# Nanobody variants against a Bacteroidales tyrosine-type recombinase/integrase

Target sequence: MARGYAEHCPLPKYKPQEPEAFKPYIYTMEELNRIFGAALTYRKRFNIEYPIVIQTMLKVICFLGLRPSEAVNLHIDDIDLANGLVIIRETKFYKSRMVPVSEPVMKIIREYLSWRSEKVRNTKASGNHLFMDKRARHVKLTTLQQAFRIICDKAHVHRFDTTRCDVRLQDLRHTFATNRVAQWYNEGLDVQVLLPALSTYLGHCNLDSTAVYITLTDNILCEAGNKFKSYVDI

Starting nanobody, numbered sequentially: EVQLQESGGGLVQAGGSLRLSCAASGSISSYDVLGWYRQAPGKQREVVAVIYSSGTTNYVDSVKGRFTISRDNAKNTVYLQMNSLKPEDTAVYYCNVKLLFNLGREEWGKGTLVTVSS

Folding the sequences together gives this model.
Amino acid sequence: MARGYAEHCPLPKYKPQEPEAFKPYIYTMEELNRIFGAALTYRKRFNIEYPIVIQTMLKVICFLGLRPSEAVNLHIDDIDLANGLVIIRETKFYKSRMVPVSEPVMKIIREYLSWRSEKVRNTKASGNHLFMDKRARHVKLTTLQQAFRIICDKAHVHRFDTTRCDVRLQDLRHTFATNRVAQWYNEGLDVQVLLPALSTYLGHCNLDSTAVYITLTDNILCEAGNKFKSYVDI
Amino acid sequence: EVQLQESGGGLVQAGGSLRLSCAASGSISSYDVLGWYRQAPGKQREVVAVIYSSGTTNYVDSVKGRFTISRDNAKNTVYLQMNSLKPEDTAVYYCNVKLLFNLGREEWGKGTLVTVSS
């Protein structure tokens, strides 16, 4: 009875199994453009949010790969314009990290900061949150989640590959990570060697959370049969 | 923004050796990946060898054991030592430096021709 510890398993490797109900959604650039356009028309009764604030929050999550909770908690002094960095401060489960920002994304942030500075001056608002409402209070995560659902409805962005959920705000971050892995494949890089760097960038405590993007990217490349279109120009 | 210039290419007999150099106009230590790519006539450009900031190296299977990528940060130079050259290695060789998360920060050299005669 020699079960339980064969030195080499003779079976072929299994493909990873994904739970159908929790499969991340990966947005196309065309879908993202519709989402960002619809964000500028976002309205809610009493209109307490600025559409440009909501749009910029969505862009920052998508193009920097931030968690939605991280984006809502950004402060003005977390933006290091001189060094092209955004500081993501520690939380219960996530270590502090510095996120390098590409020039196109830094342009988005500079334009937002210019708008914000003018708005603060004109309304005499005070506060240290980067993203604020018309009363100079921070935009809460639940508010952003509700806004995102309305924006996706307006943009006609929905998923049909599962009945468990529609597209989610955190899928913007999943889209960032998947597109980065796809670009590395296109550049001939060894993605397995790069997992620790991606894990550090995303603020993951373990590589298993990051390795899911290998599986997602492999699935997308298999389905398309062609190279990915890249979102990294932003 | 660095500029890259390759040198060391030329005509060599099969079984011979060449050492390619890529001189950068500025610091290479700030880039995440340094690499050599090649493009044979009528083919797409392909990765040959990369060296990551960690010091880890990767090679395309056809050159493993024959080619060695290295760097000298003090001289801002990337090298490709090519041994046991084969006619199939004939291509224009390009030096490349890139950032992993700032993908608008990628630079290419102008290329150097390597011809391996049988």
């Amino acid at each position: 009875m020699a079960r339980g510890y064969a030195e080499h398993c003779p079976l072929p490797k299994y493909k990873p199994q994904e739970p159908e109900a929790f499969k991340p959604y990966i947005y196309t650039m065309e879908e993202l453009n519709r989402i960002f356009g619809a964000a500028l028309t976002y309205r809610k009764r009493f209109n307490i949010e600025y559409p440009i604030v909501i749009q910029t929050m969505l862009k920052v999550i998508c193009f920097l790969g931030l968690r939605p909770s991280e984006a809502v908690n950004l402060h003005i002094d977390d933006i290091d314009l001189a060094n092209g960095l955004v500081i993501i401060r520690e939380t219960k489960f996530y270590k502090s990290r510095m996120v390098p920002v590409s020039e196109p994304v830094m342009k988005i942030i500079r334009e937002y900061l210019s708008w914000r500075s003018e708005k603060v001056r004109n309304t005499k608002a005070s506060g240290n949150h980067l993203f604020m409402d018309k009363r100079a209070r921070h935009v809460k995560l639940t508010t952003l989640q509700q806004a995102f659902r309305i924006i996706c409805d307006k943009a006609h962005v929905h998923r049909f590959d599962t009945t468990r959920c529609d597209v989610r705000l955190q899928d913007l971050r999943h889209t960032f990570a998947t597109n980065r892995v796809a670009q590395w494949y296109n550049e001939g890089l060894d993605v397995q060697v790069l997992l620790p760097a991606l894990s550090t960038y995303l603020g993951h405590c373990n590589l298993d959370s990051t390795a899911v993007y290998i599986t997602l990217t492999d699935n997308i490349l298999c389905e398309a049969g062609n190279k990915f279109k890249s979102y990294v120009d932003i | 923004e660095v500029q890259l210039q390759e040198s060391g290419g030329g005509l060599v007999q099969a079984g011979g050796s060449l050492r390619l150099s890529c001189a950068a106009s500025g610091s290479i230590s700030s880039y995440d990946v340094l690499g050599w790519y090649r493009q044979a006539p009528g083919k797409q450009r392909e990765v040959v060898a990369v060296i990551y900031s960690s010091g880890t190296t990767n090679y395309v299977d056809s050159v493993k054991g024959r080619f060695t990528i290295s760097r000298d940060n003090a001289k801002n130079t990337v090298y490709l030592q090519m041994n046991s050259l084969k006619p199939e290695d004939t291509a224009v060789y390009y030096c490349n430096v890139k950032l992993l998360f700032n993908l608008g920060r990628e630079e290419w050299g102008k290329g150097t021709l390597v011809t391996v005669s049988s």

Every structure and effect described here is computed by a predictive model rather than measured.

## L100F/L103Y

Problem: In the binder's CDR3, L100 contacts target W184 and L194, and L103 contacts target R180 and Q183. Does L100F/L103Y send predicted binding up, down or flat?

Solution: Sharply down, with no reliable pose. Either ring may be too bulky. The starting design remains the incumbent, the best so far.

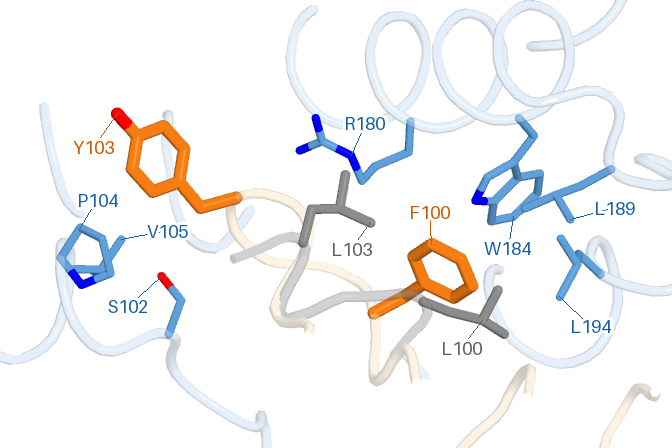
L100F/L103Y near target R180, W184 and L194, with old side chains gray, new ones orange and target residues blue. Here and below, any dashes link polar atoms that lie close in one sampled model; the text goes by what most predictions agree on, which may be fewer bonds.

## T56S/L100I

Problem: CDR2's T56 touches target V193, while L100 meets target W184 and L194. Should we expect T56S/L100I to boost binding?

Solution: No, expect little change. Both conservative replacements keep their partners, though some contacts with target E187 and G188 disappear. The incumbent stays.

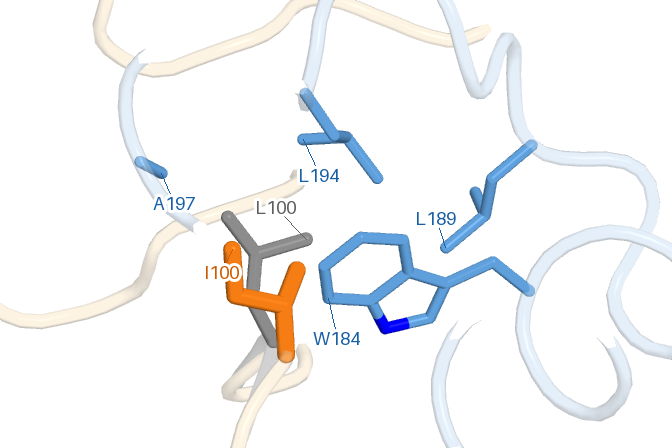
L100I beside target W184 and L194.

## N102R/L103I

Problem: CDR3's N102 touches target S102, and L103 meets target R180 and Q183. What does N102R/L103I do to predicted affinity?

Solution: It raises it, and both mutations carry forward. R102 hydrogen-bonds to the backbone of target N83 and G84 and touches target P100. I103 contacts target R180 and makes a backbone hydrogen bond to target S102. Either mutation could supply the gain.

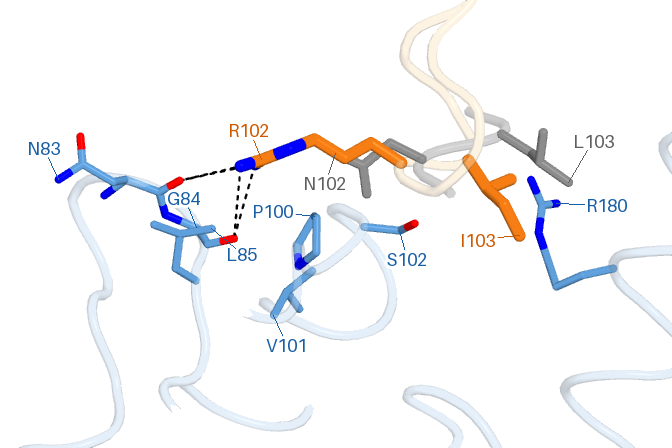
N102R/L103I near target N83, G84 and R180.

## T56S/L100F

Problem: Binder T56 touches target V193. L100 contacts target W184 and L194, its backbone now hydrogen-bonding to target R180. True or false: T56S/L100F is predicted to bind less tightly than the incumbent.

Solution: True, far less tightly, and its placement is uncertain. Serine was tolerated earlier, so suspicion falls on phenylalanine, without proof.

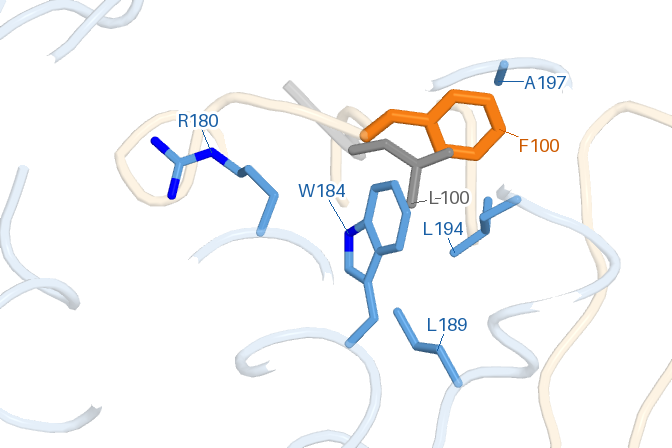
L100F near target R180, W184 and L194.

## L100M/F101L

Problem: Next to L100 and its target partners W184 and L194, binder F101 lies against target W184, A197, L198 and Y201. Does L100M/F101L make a better or worse predicted binder?

Solution: A much worse one, lacking a dependable pose. Leucine may underfill the ring's site, or methionine may fit poorly.

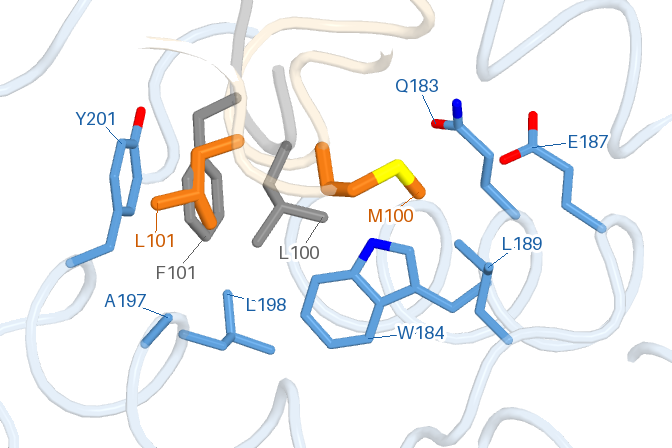
L100M/F101L near target W184, L198 and Y201.

## I103P

Problem: Binder I103 touches target R180 and makes a backbone hydrogen bond to target S102. Up, down or flat: where does I103P take modelled binding?

Solution: Up, making this variant the incumbent. P103 loses that bond but contacts target R180 and D233. Binder L100 regains its original backbone hydrogen bond to target W184, and binder K98 reaches target L189. Proline may stiffen CDR3 in a suitable shape.

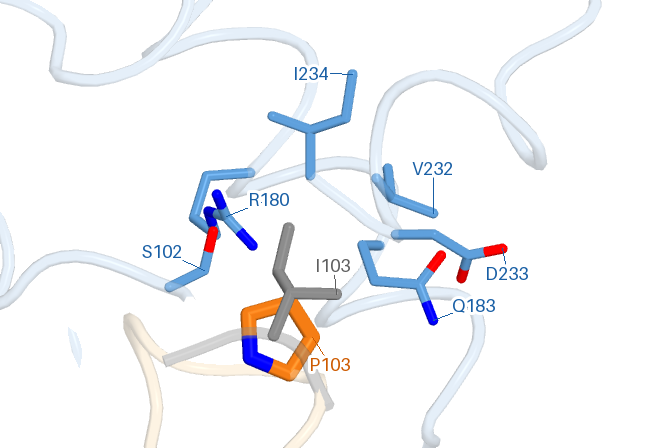
I103P beside target R180 and D233.

## R102T

Problem: Binder R102 hydrogen-bonds to the backbone of target N83 and G84. Is R102T likely to boost binding?

Solution: No, expect a steep decline. Threonine rests against target P100, V101 and S102, apparently too short to make arginine's bonds.

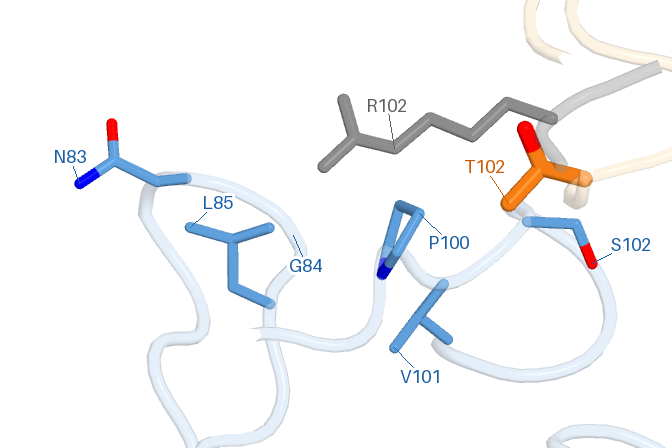
R102T near target N83, G84 and P100.

## Y52K

Problem: CDR2's Y52 hydrogen-bonds to the backbone of target D190 and covers target V193 and L194. How does Y52K affect computed affinity?

Solution: It greatly reduces it, leaving no trustworthy pose. Flexible, charged lysine probably cannot replace a ring against these hydrophobic residues.

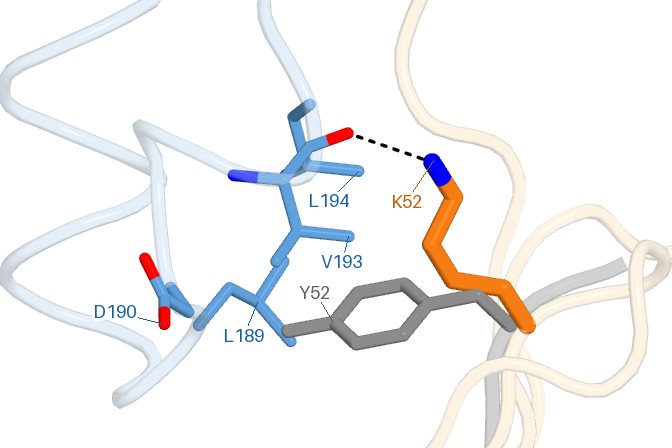
Y52K beside target D190, V193 and L194.

## Y52T/R102H

Problem: Binder Y52 engages target D190, V193 and L194, while R102 bonds to target N83 and G84. True or false: Y52T/R102H should bind less tightly than the incumbent.

Solution: True, a large loss is predicted, with no convincing placement. Both replacements are shorter, so either may fail to reach its partners.

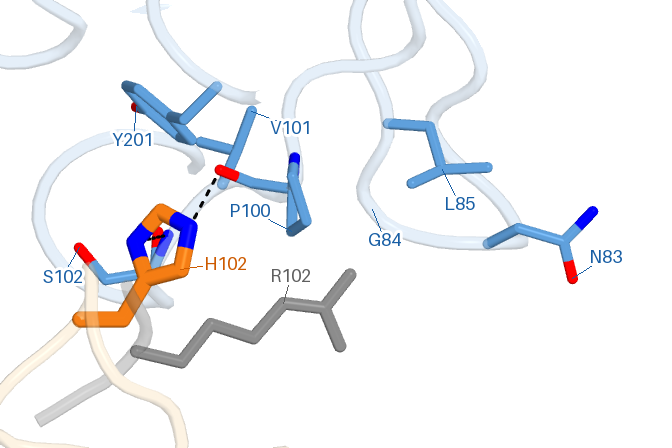
R102H near target N83, G84 and P100.

## N58K/L100M

Problem: CDR2's N58 touches target D190, and L100 contacts target W184 and L194. Is N58K/L100M predicted to be a better or worse binder?

Solution: Much worse, although K58 forms a salt bridge with target D190 and M100 adds contact with target L189. Binder Y37 loses its hydrogen bond and packing with target E187, and K98 leaves target L189. These losses may outweigh the gains, but neither mutation is isolated.

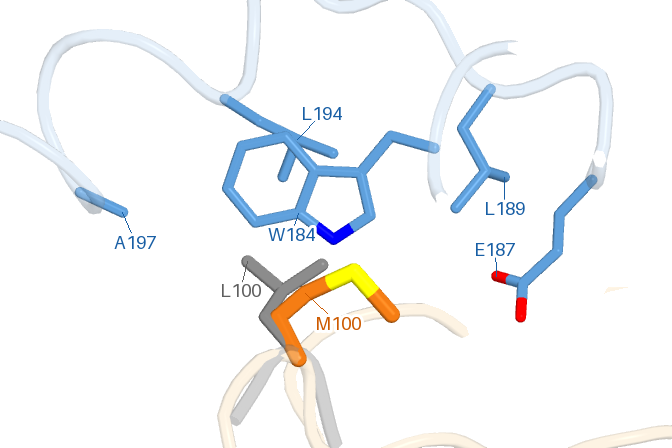
L100M near target W184, L189 and L194.

## L100Y/F101A

Problem: Binder L100 meets target W184 and L194, and F101 contacts target R180, W184, A197, L198 and Y201. Does L100Y/F101A move predicted binding up, down or nowhere?

Solution: Far down, without a credible pose. Alanine probably leaves a hydrophobic gap, and tyrosine may crowd the adjoining site.

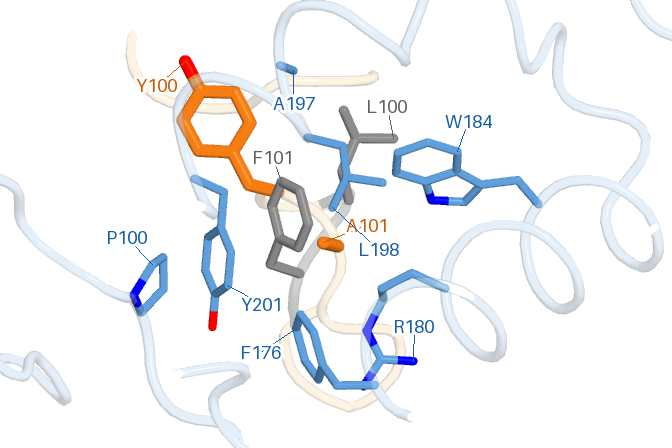
L100Y/F101A near target W184, L198 and Y201.

## N58K/K98A

Problem: Binder N58 touches target D190, and CDR3's K98 touches target E187 and L189. Should we expect a binding boost from N58K/K98A?

Solution: No, expect a large drop, with the pose unresolved. Alanine removes a positive charge near target E187, which may matter, but N58K also featured in another poor variant.

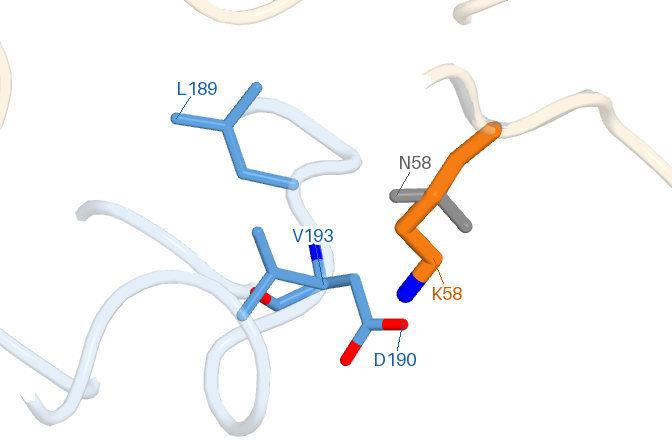
N58K laid onto the earlier design's pose, near target D190.

## L100Y

Problem: Binder L100 nestles against target W184 and L194, with a backbone hydrogen bond to the former. What does L100Y alone do to predicted affinity?

Solution: It cuts it severely, and no pose is well supported. This site seems to prefer a compact aliphatic side chain, consistent with the results for isoleucine, phenylalanine and methionine.

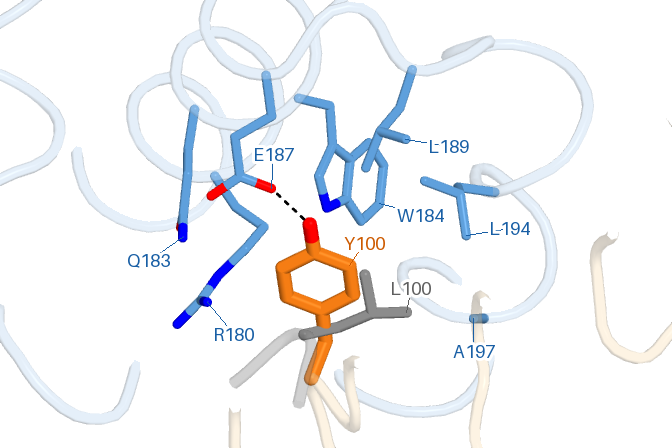
L100Y near target W184, L189 and L194.

## L100Y/R102G

Problem: Binder L100 contacts target W184 and L194, while R102 bonds to target N83 and G84. True or false: L100Y/R102G has weaker modelled binding than the incumbent.

Solution: True, much weaker. Y100 adds contact with target A197 but loses the backbone hydrogen bond, and G102 only grazes target P100, V101 and S102. Tyrosine is harmful alone, so glycine's share is unclear.

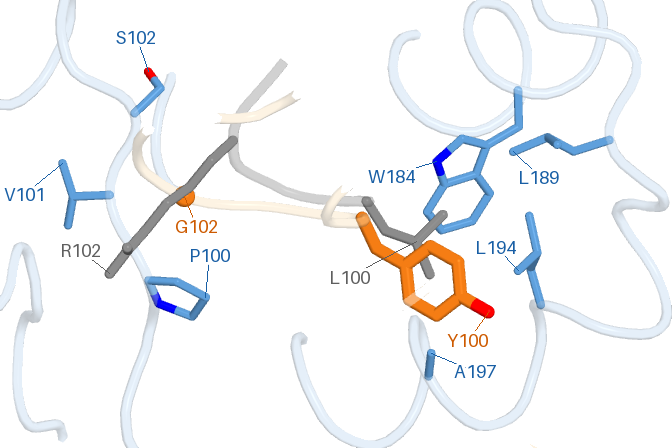
L100Y/R102G near target P100, W184 and A197.

## F101E

Problem: Binder F101 sits among target R180, W184, A197, L198 and Y201. Would F101E give a better or worse predicted binder?

Solution: A far worse one, with no reliable placement. Despite the nearby target R180, burying a carboxylate in this largely hydrophobic site is probably costly.

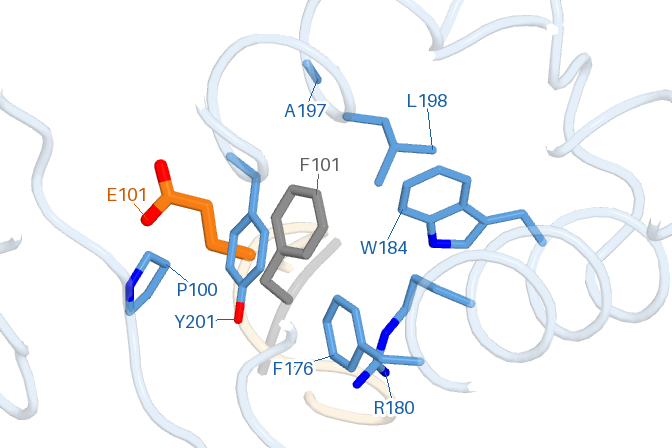
F101E laid onto the earlier design's pose, near target R180, W184 and Y201.

## R102M

Problem: Binder R102 touches target P100 and bonds to the backbone of target N83 and G84. Up, down or flat: what is predicted for binding with R102M?

Solution: Down, though less than with threonine. Methionine contacts target P100, V101 and S102 but cannot donate side-chain hydrogen bonds. Length without polar donors appears insufficient.

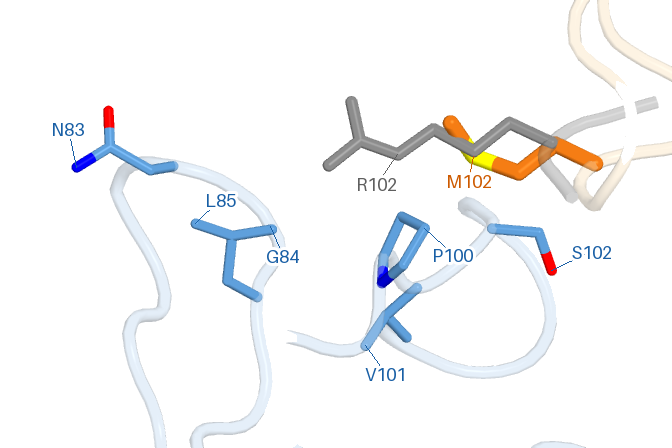
R102M near target N83, G84 and P100.

## The final design

The best design carries N102R/L103P. It is predicted to bind better than the start, with moderate confidence in its interface.

Final sequence: EVQLQESGGGLVQAGGSLRLSCAASGSISSYDVLGWYRQAPGKQREVVAVIYSSGTTNYVDSVKGRFTISRDNAKNTVYLQMNSLKPEDTAVYYCNVKLLFRPGREEWGKGTLVTVSS

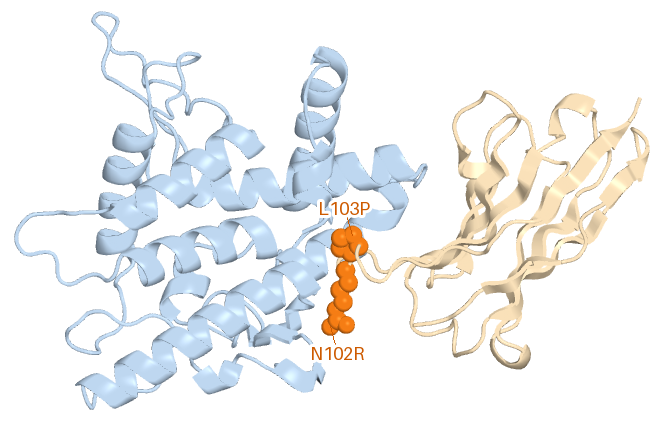
The final complex, with the target pale blue, the binder pale orange and side chains that differ from the start as orange spheres.

## What this target wants

The predictions favor a hydrophobic CDR3 core: leucine, or perhaps isoleucine, at binder position 100 against target W184 and L194, and phenylalanine at 101 against target W184, A197, L198 and Y201. They favor arginine at 102, reaching the backbone of target N83 and G84, and proline at 103, beside target R180 and D233. In CDR2, they favor keeping tyrosine at 52 over target V193 and L194, while position 56 appears to accept threonine or serine.

The predictions argue against tyrosine at 100, glutamate at 101, lysine at 52, and threonine or methionine at 102. Phenylalanine or methionine at 100, smaller hydrophobic residues at 101, N58K and K98A also look risky, though they appear only alongside other mutations.